# Designing a minibinder against epimerase family protein SA0724

The target is epimerase family protein SA0724: MLIRTGIVQSPRGGTLRLLRPLFTAGLGGRIGDGRQWLSWIGLDDLVDVYHRALWDATLTGPVNAVAPEPVRNTDYTRTLARVLHRPAVFPVPRAAPALLLGRQGARELAAANQRVLPERLRAVGHTFRMPELEETLRHLLGRTRAPLS

The starting binder is: LEEELIKYSDEVQKNPYGSVMMAAIAAKVIQSYEENPMSEEEIMELILEEFKKVLKAKTLEEKKEYVKSLNLKPEVEKELIERYEEAGKEVNN

Computed backbone of the complex, before any changes:
Amino acid sequence: MLIRTGIVQSPRGGTLRLLRPLFTAGLGGRIGDGRQWLSWIGLDDLVDVYHRALWDATLTGPVNAVAPEPVRNTDYTRTLARVLHRPAVFPVPRAAPALLLGRQGARELAAANQRVLPERLRAVGHTFRMPELEETLRHLLGRTRAPLS
Amino acid sequence: LEEELIKYSDEVQKNPYGSVMMAAIAAKVIQSYEENPMSEEEIMELILEEFKKVLKAKTLEEKKEYVKSLNLKPEVEKELIERYEEAGKEVNN
């Protein structure tokens, strides 16, 4: 396979469909020690990668379709909590980390708990629309930045 | 529905065992979603149901029995029981 996809962030499915109600209810939290890596990509940037693969002959070999800054679970948890304005202080049991990431993690095992970088995309000068997680989540969840106080 | 969720969440957070109570509900909801994906609204309704159940378990032993009734994976259940036992030591101290 030419394209290795990270954990896709999507407005209508995947992990966010579960996490939004959990975080709204105050049930959000890091998994175990929160050190697991999440090599993620927003849906819009994923589409751009597939589009580039159609025309850029210099893009060869295995391509990591991931945003340039992977995050740890604790950073993901904090960021999502901030976007939703909800607390995320109660750790989820350590034995359940596959469940929280599980549907995407099981399908995309190579990207789960690995710090994956988009090195071939960088080499060809690819520009991500939303390289940062918070911007991606705010876009996907329909939220604009507001004063934090 | 969202306002009701926040109300119950606040009540659980006031409980001395609130951290473990929240973790148990989160584990149940995650497992239930994995077994049978559901809509966001159905997830919220499940969370409300579990909030109500967890608040009925008054004693430490009743709280442990709540966890056992959830049919969680053995390693998840064991961790939650251990966290309840550790919290019980702090409550009694």
């Amino acid at each position: 396979m030419l394209i290795r996809t990270g954990i896709v962030q999507s407005p209508r499915g995947g992990t966010l469909r579960l996490l939004r109600p959990l975080f709204t209810a105050g049930l959000g939290g890091r998994i175990g020690d929160g050190r697991q890596w999440l090599s993620w990509i927003g849906l819009d940037d994923l589409v751009d990668v597939y589009h580039r693969a159609l025309w850029d002959a210099t893009l060869t070999g295995p391509v990591n379709a991931v945003a340039p800054e992977p995050v740890r679970n604790t950073d993901y948890t904090r960021t999502l909590a901030r976007v939703l304005h909800r607390p995320a202080v109660f750790p989820v049991p350590r034995a359940a980390p596959a469940l929280l990431l599980g549907r995407q993690g099981a399908r995309e095992l190579a990207a789960a708990n690995q710090r994956v970088l988009p090195e071939r995309l960088r080499a060809v000068g690819h520009t991500f629309r939303m390289p940062e997680l918070e911007e991606t989540l705010r876009h996907l969840l329909g939220r604009t930045r507001a004063p934090l106080s | 529905l969202e306002e009701e969720l926040i109300k119950y969440s606040d009540e659980v957070q006031k409980n001395p065992y609130g951290s473990v109570m929240m973790a148990a509900i989160a584990a149940k909801v995650i497992q239930s979603y994995e077994e049978n994906p559901m809509s966001e609204e159905e997830i919220m309704e499940l969370i409300l149901e579990e909030f109500k159940k967890v608040l009925k378990a008054k004693t430490l032993e009743e709280k442990k029995e709540y966890v056992k009734s959830l049919n969680l994976k053995p390693e998840v259940e064991k961790e939650l029981i251990e966290r309840y036992e550790e919290a019980g030591k702090e409550v009694n101290n």

Every structure and binding outcome here comes from prediction, and none from measurement.

## Design 1: L5V, S9T, A27Y, S39H

Looking at L5V, S9T, A27Y and S39H together, the predicted binding verdict is neutral. V5 and T9 preserve the contacts with target A25, including a hydrogen bond from position 9 to its backbone, and H39 only grazes target R17, as serine did. Y27 reaches further than alanine, lying against target P93 and L100 and hydrogen bonding to the P93 backbone. Meanwhile, binder F51 loses target A25 and L27, so gains and losses may cancel. The parent sequence stays.

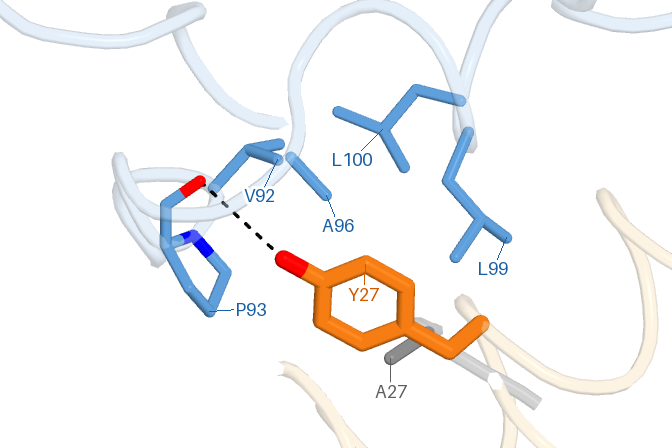
A27Y near target P93 and L100, with the old side chain in gray, the new one in orange and target residues in blue. These views use one predicted model apiece and draw its polar contacts as dashes; some don't hold up in repeat predictions, and the text doesn't count them.

## Design 2: I25M, E34K

Predicted binding strength for the I25M, E34K variant seems level with the parent sequence. Both positions are in binder helix 2 and keep their partners: M25 rests on target L27, and K34 on target L99. Tolerance of a charge reversal suggests that the acid at 34 is dispensable. Neither mutation is kept.

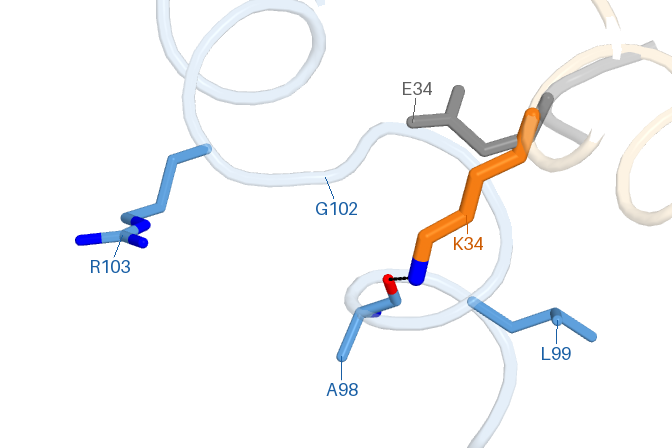
E34K beside target A98, L99 and R103.

## Design 3: E79N

For the binder carrying E79N, the modelled association is on par with the parent sequence. E79, in helix 5, touches target P93 and hydrogen bonds to the backbone of target R94. The shorter asparagine makes no lasting contact, and the pose shifts. Binder I30 and V76 pick up target L101 and L100, perhaps offsetting the losses. E79 stays.

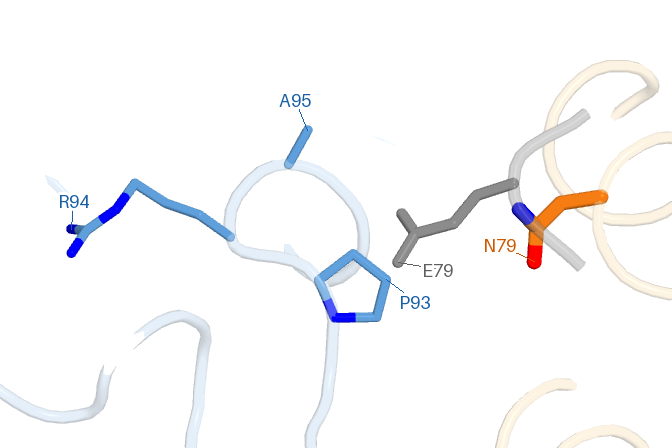
E79N next to target P93, R94 and A95.

## Design 4: Y33F, E34N, E40L, I47N

With Y33F, E34N, E40L and I47N, predicted binding comes out much weaker than for the parent sequence. I47, in helix 3, nestles among target P21, L22, A25 and L27. Asparagine trades all that nonpolar contact for a hydrogen bond to the P21 backbone. L40 gives up the salt bridge to target R20, N34 only brushes target L99, and F33 keeps target L18 while adding R17. A polar group in the greasy patch around position 47 is a plausible culprit, though it is not tested alone. The set is dropped.

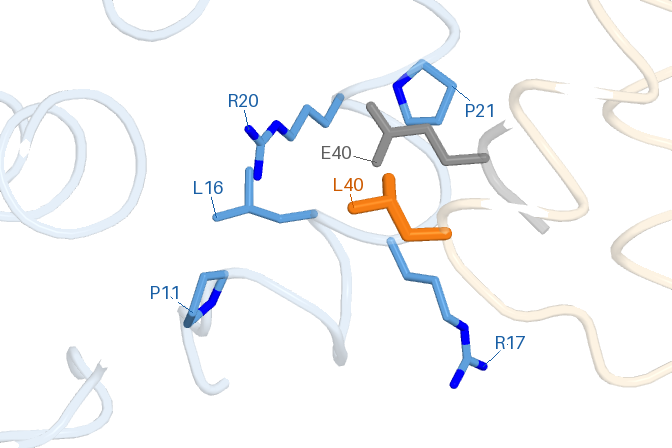
E40L facing target R17, R20 and P21.

## Design 5: A23S, A27Q, E34P, S39R

Looking at A23S, A27Q, E34P and S39R, the computed binding verdict is unfavorable. Q27 gains target P93, but S23 and R39 lose the faint contacts of their predecessors, and P34 lets go of target L99. Proline has no backbone NH to donate and may disturb this part of helix 2. Binder I25 also loses target L27, and helix 5 gives up some contact with target P93 and A95. None of these mutations carries forward.

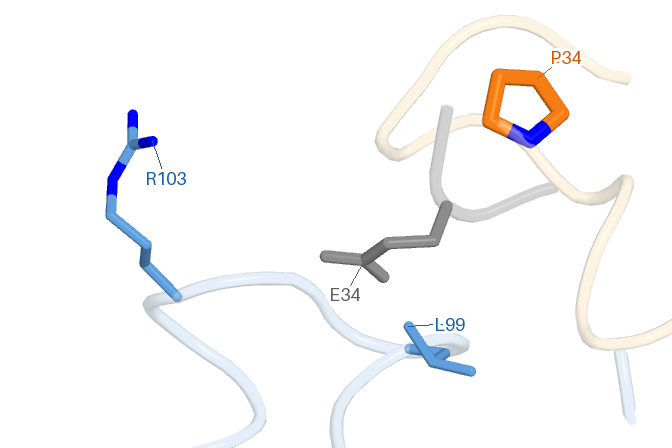
E34P near target L99 and R103.

## Design 6: V29I, V76A

Predicted binding strength for the V29I, V76A variant seems higher than for the parent sequence. In helix 2, I29 meets target L22 as valine did. In helix 5, A76 still touches target P93 and A95. With the same partners, any benefit may lie in fit: isoleucine could fill more space beside the leucine, while alanine favors a helix and could let the target loop sit closer. Credit cannot be split between them, and both enter the new parent sequence.

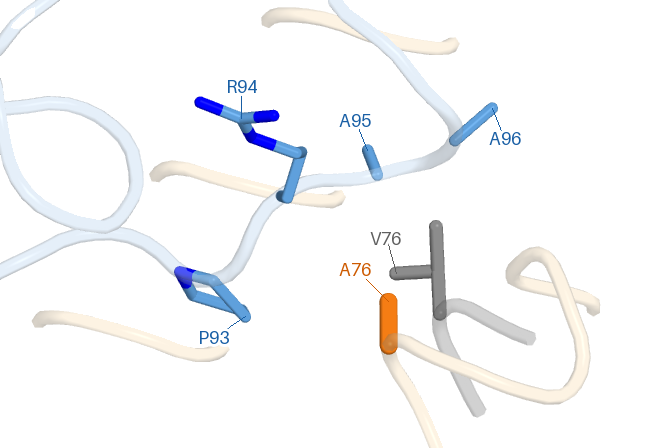
V76A against the target loop from P93 to A96.

## Design 7: E2K, L5M, A27L, R83A

For the binder carrying E2K, L5M, A27L and R83A, the modelled association is disfavored relative to the parent sequence. M5 extends to target T24 and A25, and L27 swaps target P93 for A96 and L100. K2 still touches target T24 but brings a positive charge near target R143, while A83 cannot make the arginine's hydrogen bond to the backbone of target P91. Repulsion and the missing bond could outweigh the added nonpolar contact. The parent sequence is unchanged.

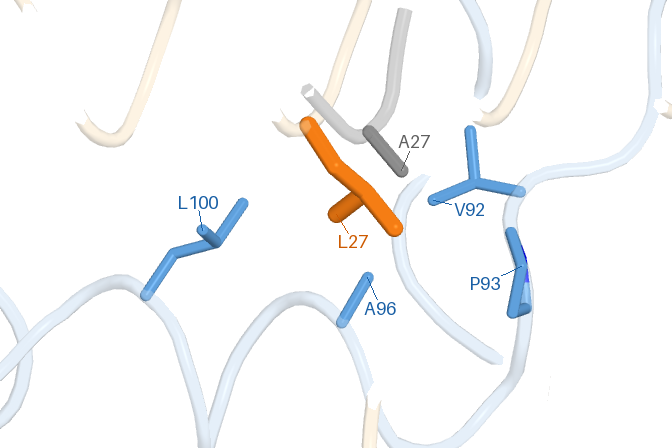
A27L among target P93, A96 and L100.

## Design 8: M22R, Y33S

With M22R and Y33S, predicted binding comes out weaker than for the parent sequence. R22 keeps methionine's contacts with target L27 and F90 but loses G26. At the other end of helix 2, Y33 spans target R17 and L18, whereas serine reaches only L18. Removing the ring probably leaves that surface less well covered, although arginine may share the blame. Both are discarded.

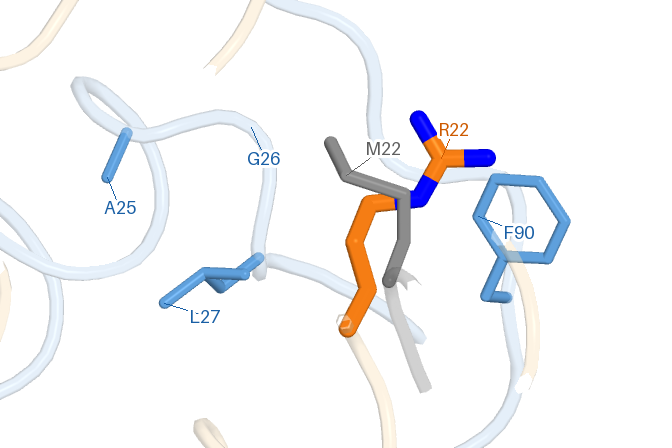
M22R beside target G26, L27 and F90.

## Design 9: Y84F

Looking at Y84F, the predicted binding verdict is favorable. Neither tyrosine nor phenylalanine at this helix 5 position has a persistent contact with the target, and the only interface change is that binder E40 loses target R17. The contacts do not explain the gain, though removing the hydroxyl might suit the binder's own core. F84 joins the parent sequence.

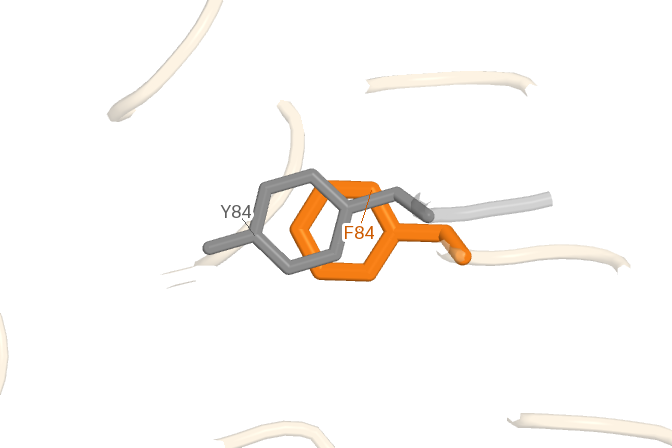
Y84F, with no target residue close enough to be drawn.

## Design 10: E2G, M22K, A23P, K73L

Predicted binding strength for the E2G, M22K, A23P, K73L variant seems higher than for the parent sequence. P23 settles against target F90, which alanine only skimmed, and proline rings often sit well on aromatic ones. K22 retains target L27 and F90, presumably through its hydrocarbon stem. It loses target G26 just as R22 did, so that loss alone is unlikely to explain design 8.

In a binder loop, L73 offers target A95 a nonpolar partner in place of lysine. G2 gives up target T24, while binder A26 gains target V92. No single mutation can claim the improvement, and all four carry forward.

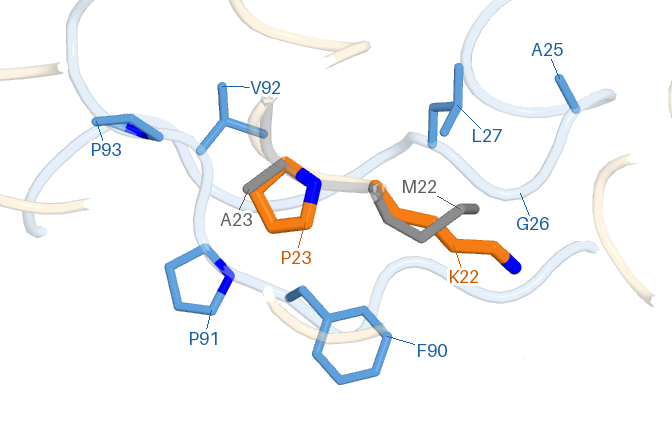
M22K and A23P near target L27, F90 and P91.

## Design 11: G2E, L55M, A76I, R83A

For the binder carrying G2E, L55M, A76I and R83A, the modelled association is strongly disfavored relative to the parent sequence. E2 regains target T24, and position 55 remains away from the interface. I76 touches target A95 and A96 as well as P93, yet binder A26 and I30 lose contacts with target L27, V92 and L22. The bulkier side chain may be propping the surfaces apart. A83 again forfeits the hydrogen bond to target P91, as in design 7. The set is rejected.

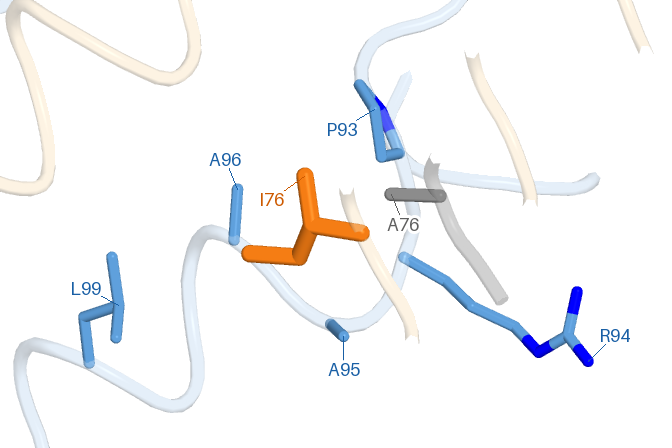
A76I alongside target P93, A95 and A96.

## Design 12: P23M, I25V, I29P, I47M

With P23M, I25V, I29P and I47M, predicted binding comes out far weaker than for the parent sequence. The variant cannot be placed reliably on the target, so its contacts are unknown. In the parent sequence, these positions cover target F90, L27, L22 and the patch around P21. A proline in the middle of helix 2 is a natural suspect, but much of the nonpolar interface changes at once. Nothing is kept.

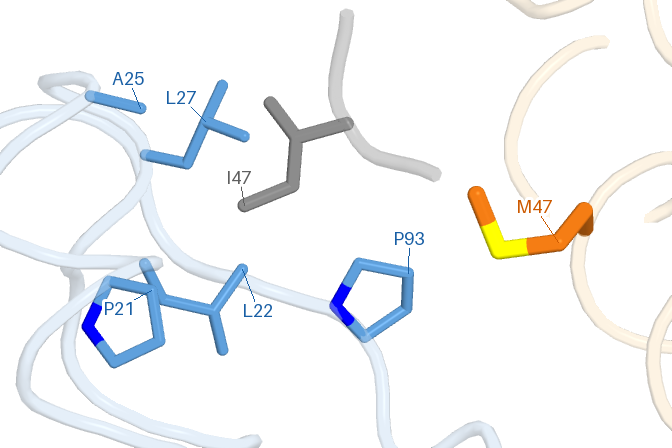
I47M near target P21, L22, A25 and L27, with the variant laid onto the earlier design's pose.

## Design 13: E40Y

Looking at E40Y, the computed binding verdict is neutral. At the start of helix 3, tyrosine lies against target R20 and P21 as glutamate does, but without the salt bridge to R20. That charge pair therefore looks replaceable, making its loss a less likely explanation for design 4. E40 remains.

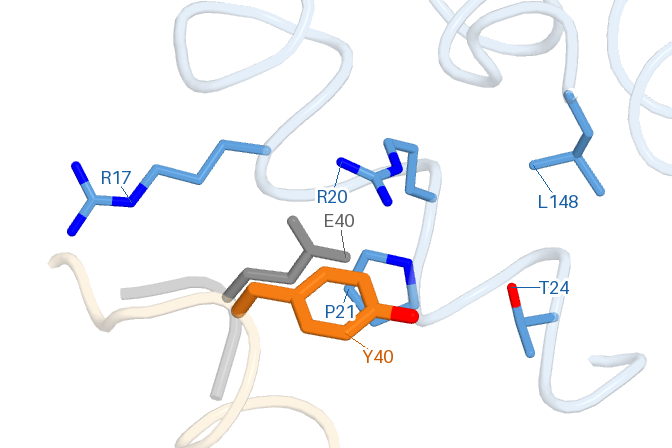
E40Y beside target R20 and P21.

## Design 14: P23Y

Predicted binding strength for the P23Y variant seems far lower than for the parent sequence. Tyrosine keeps target F90 and adds P93 and L100, but the binder shifts position. Binder Q13, I25 and A26 lose target F90, L27 and V92, respectively. The large ring probably does not fit the original pose, and its new contacts come at its neighbors' expense. P23 stays.

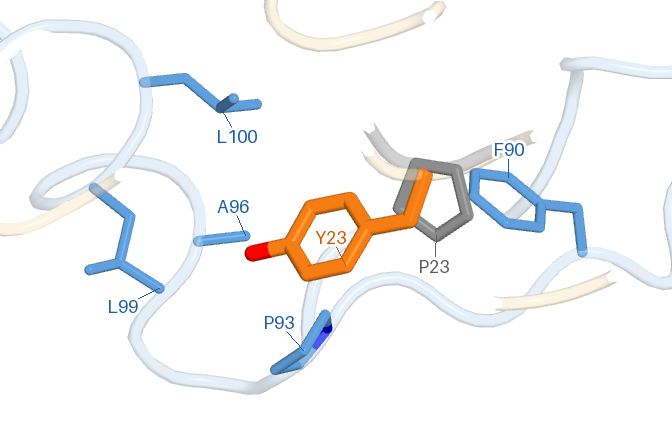
P23Y near target F90, P93 and L100, with the old binder laid onto the new pose.

## Design 15: I25A, P37K, L73F, E79D

For the binder carrying I25A, P37K, L73F and E79D, the modelled association is heavily disfavored relative to the parent sequence. No trustworthy binding arrangement emerges. In the parent sequence, I25 meets target L27 and L73 meets target A95, while P37 and E79 only graze target R17 and P93. Trimming I25 could leave a gap, and the loop mutations could alter the binder's shape, but the cause is unresolved. All are dropped.

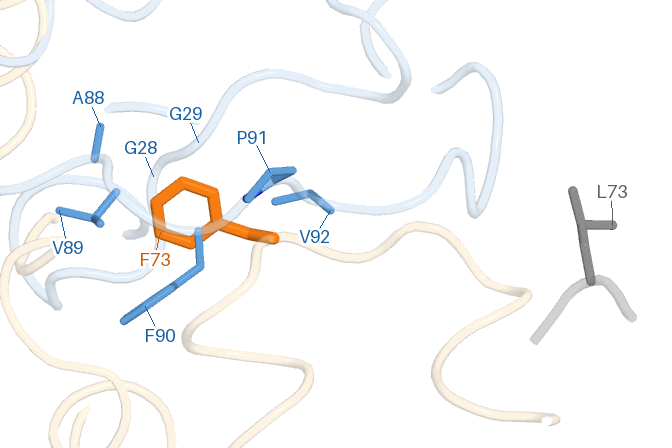
L73F with target F90, P91 and V92, shown with the variant laid onto the earlier design's pose.

## Design 16: Y33W, E34Y

With Y33W and E34Y, predicted binding comes out about equal to the parent sequence. W33 gives up tyrosine's hydrogen bond to target R17, but keeps L18 and spreads onto G14 and T15. Y34 touches only target A96, where glutamate also reached P97 and A98. This end of helix 2 appears to have room for larger rings without benefiting from them. The parent sequence stands.

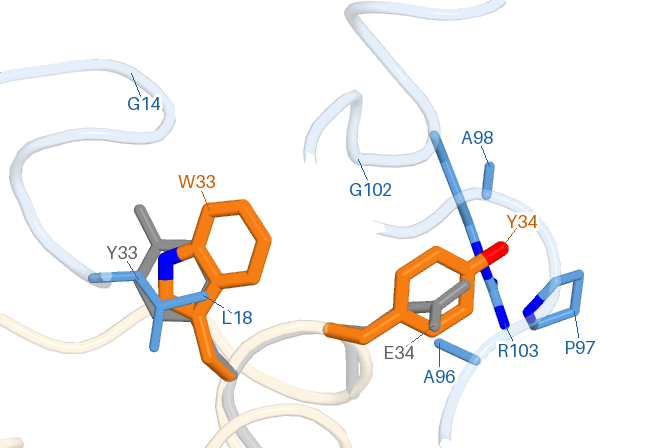
Y33W and E34Y near target G14, L18 and A96 to A98.

## Design 17: E40D

Looking at E40D, the predicted binding verdict is neutral. The shorter aspartate preserves the salt bridge with target R20 but no longer rests against R20 and P21. Together with E40Y, this suggests that either a charge pair or surface contact is enough here. E40 is retained.

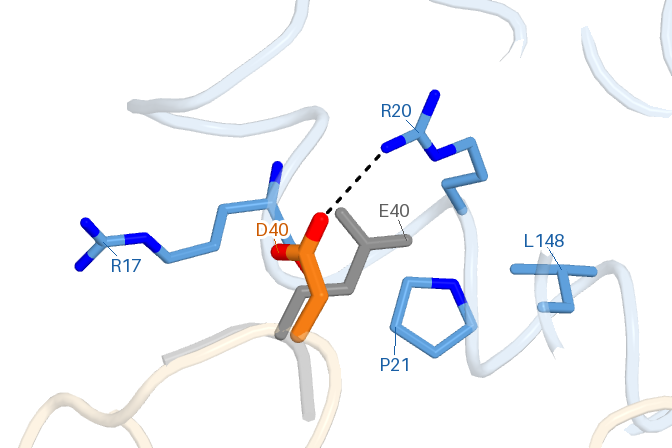
E40D facing target R20 and P21.

## What the target wants from a binder

The best sequence is design 10, which carries E2G, M22K, A23P, V29I, K73L, V76A and Y84F: LGEELIKYSDEVQKNPYGSVMKPAIAAKIIQSYEENPMSEEEIMELILEEFKKVLKAKTLEEKKEYVKSLNLLPEAEKELIERFEEAGKEVNN

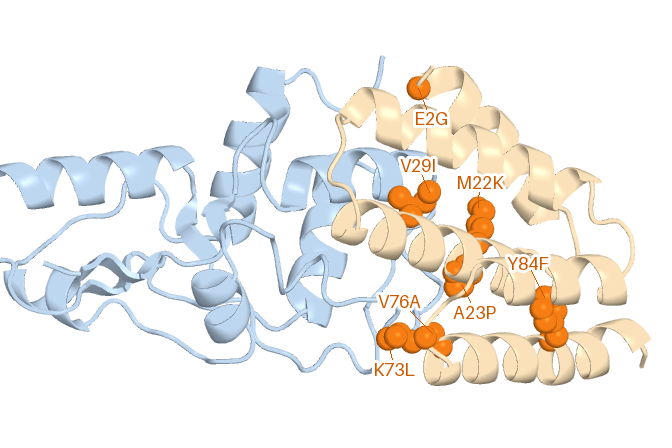
The final complex, with the target in pale blue, the binder in pale orange and side chains that differ from the start as orange spheres.

This design is predicted to bind far better than the start, with a confidently modelled interface. The predictions favor a nonpolar center, where binder I25, A26, I29, I30, I43, I47 and F51 cover target L18, P21, L22, A25 and L27. Along the target loop from F90 to A95, they favor compact side chains at binder 23 and 76, here proline and alanine, with leucines at 73 and 80 and the long stem of K22 against target F90. Phenylalanine is preferred to tyrosine at binder 84, away from the interface.

Around that center, the favored design hydrogen bonds from S9 and R83 to the backbones of target A25 and P91, and holds an aromatic ring at 33 against target L18. Binder positions 34 and 40 are more forgiving, accepting charged or aromatic residues.

The clearest thing to avoid is a large ring at binder 23. On evidence from combined mutations only, the predictions also discourage bulk at 76, a polar residue at 47, small residues at 25 and 33, proline at 29 or 34, lysine at 2 and removal of R83. Throughout, they favor side chains that fit the existing pose over ones that simply reach more of the target.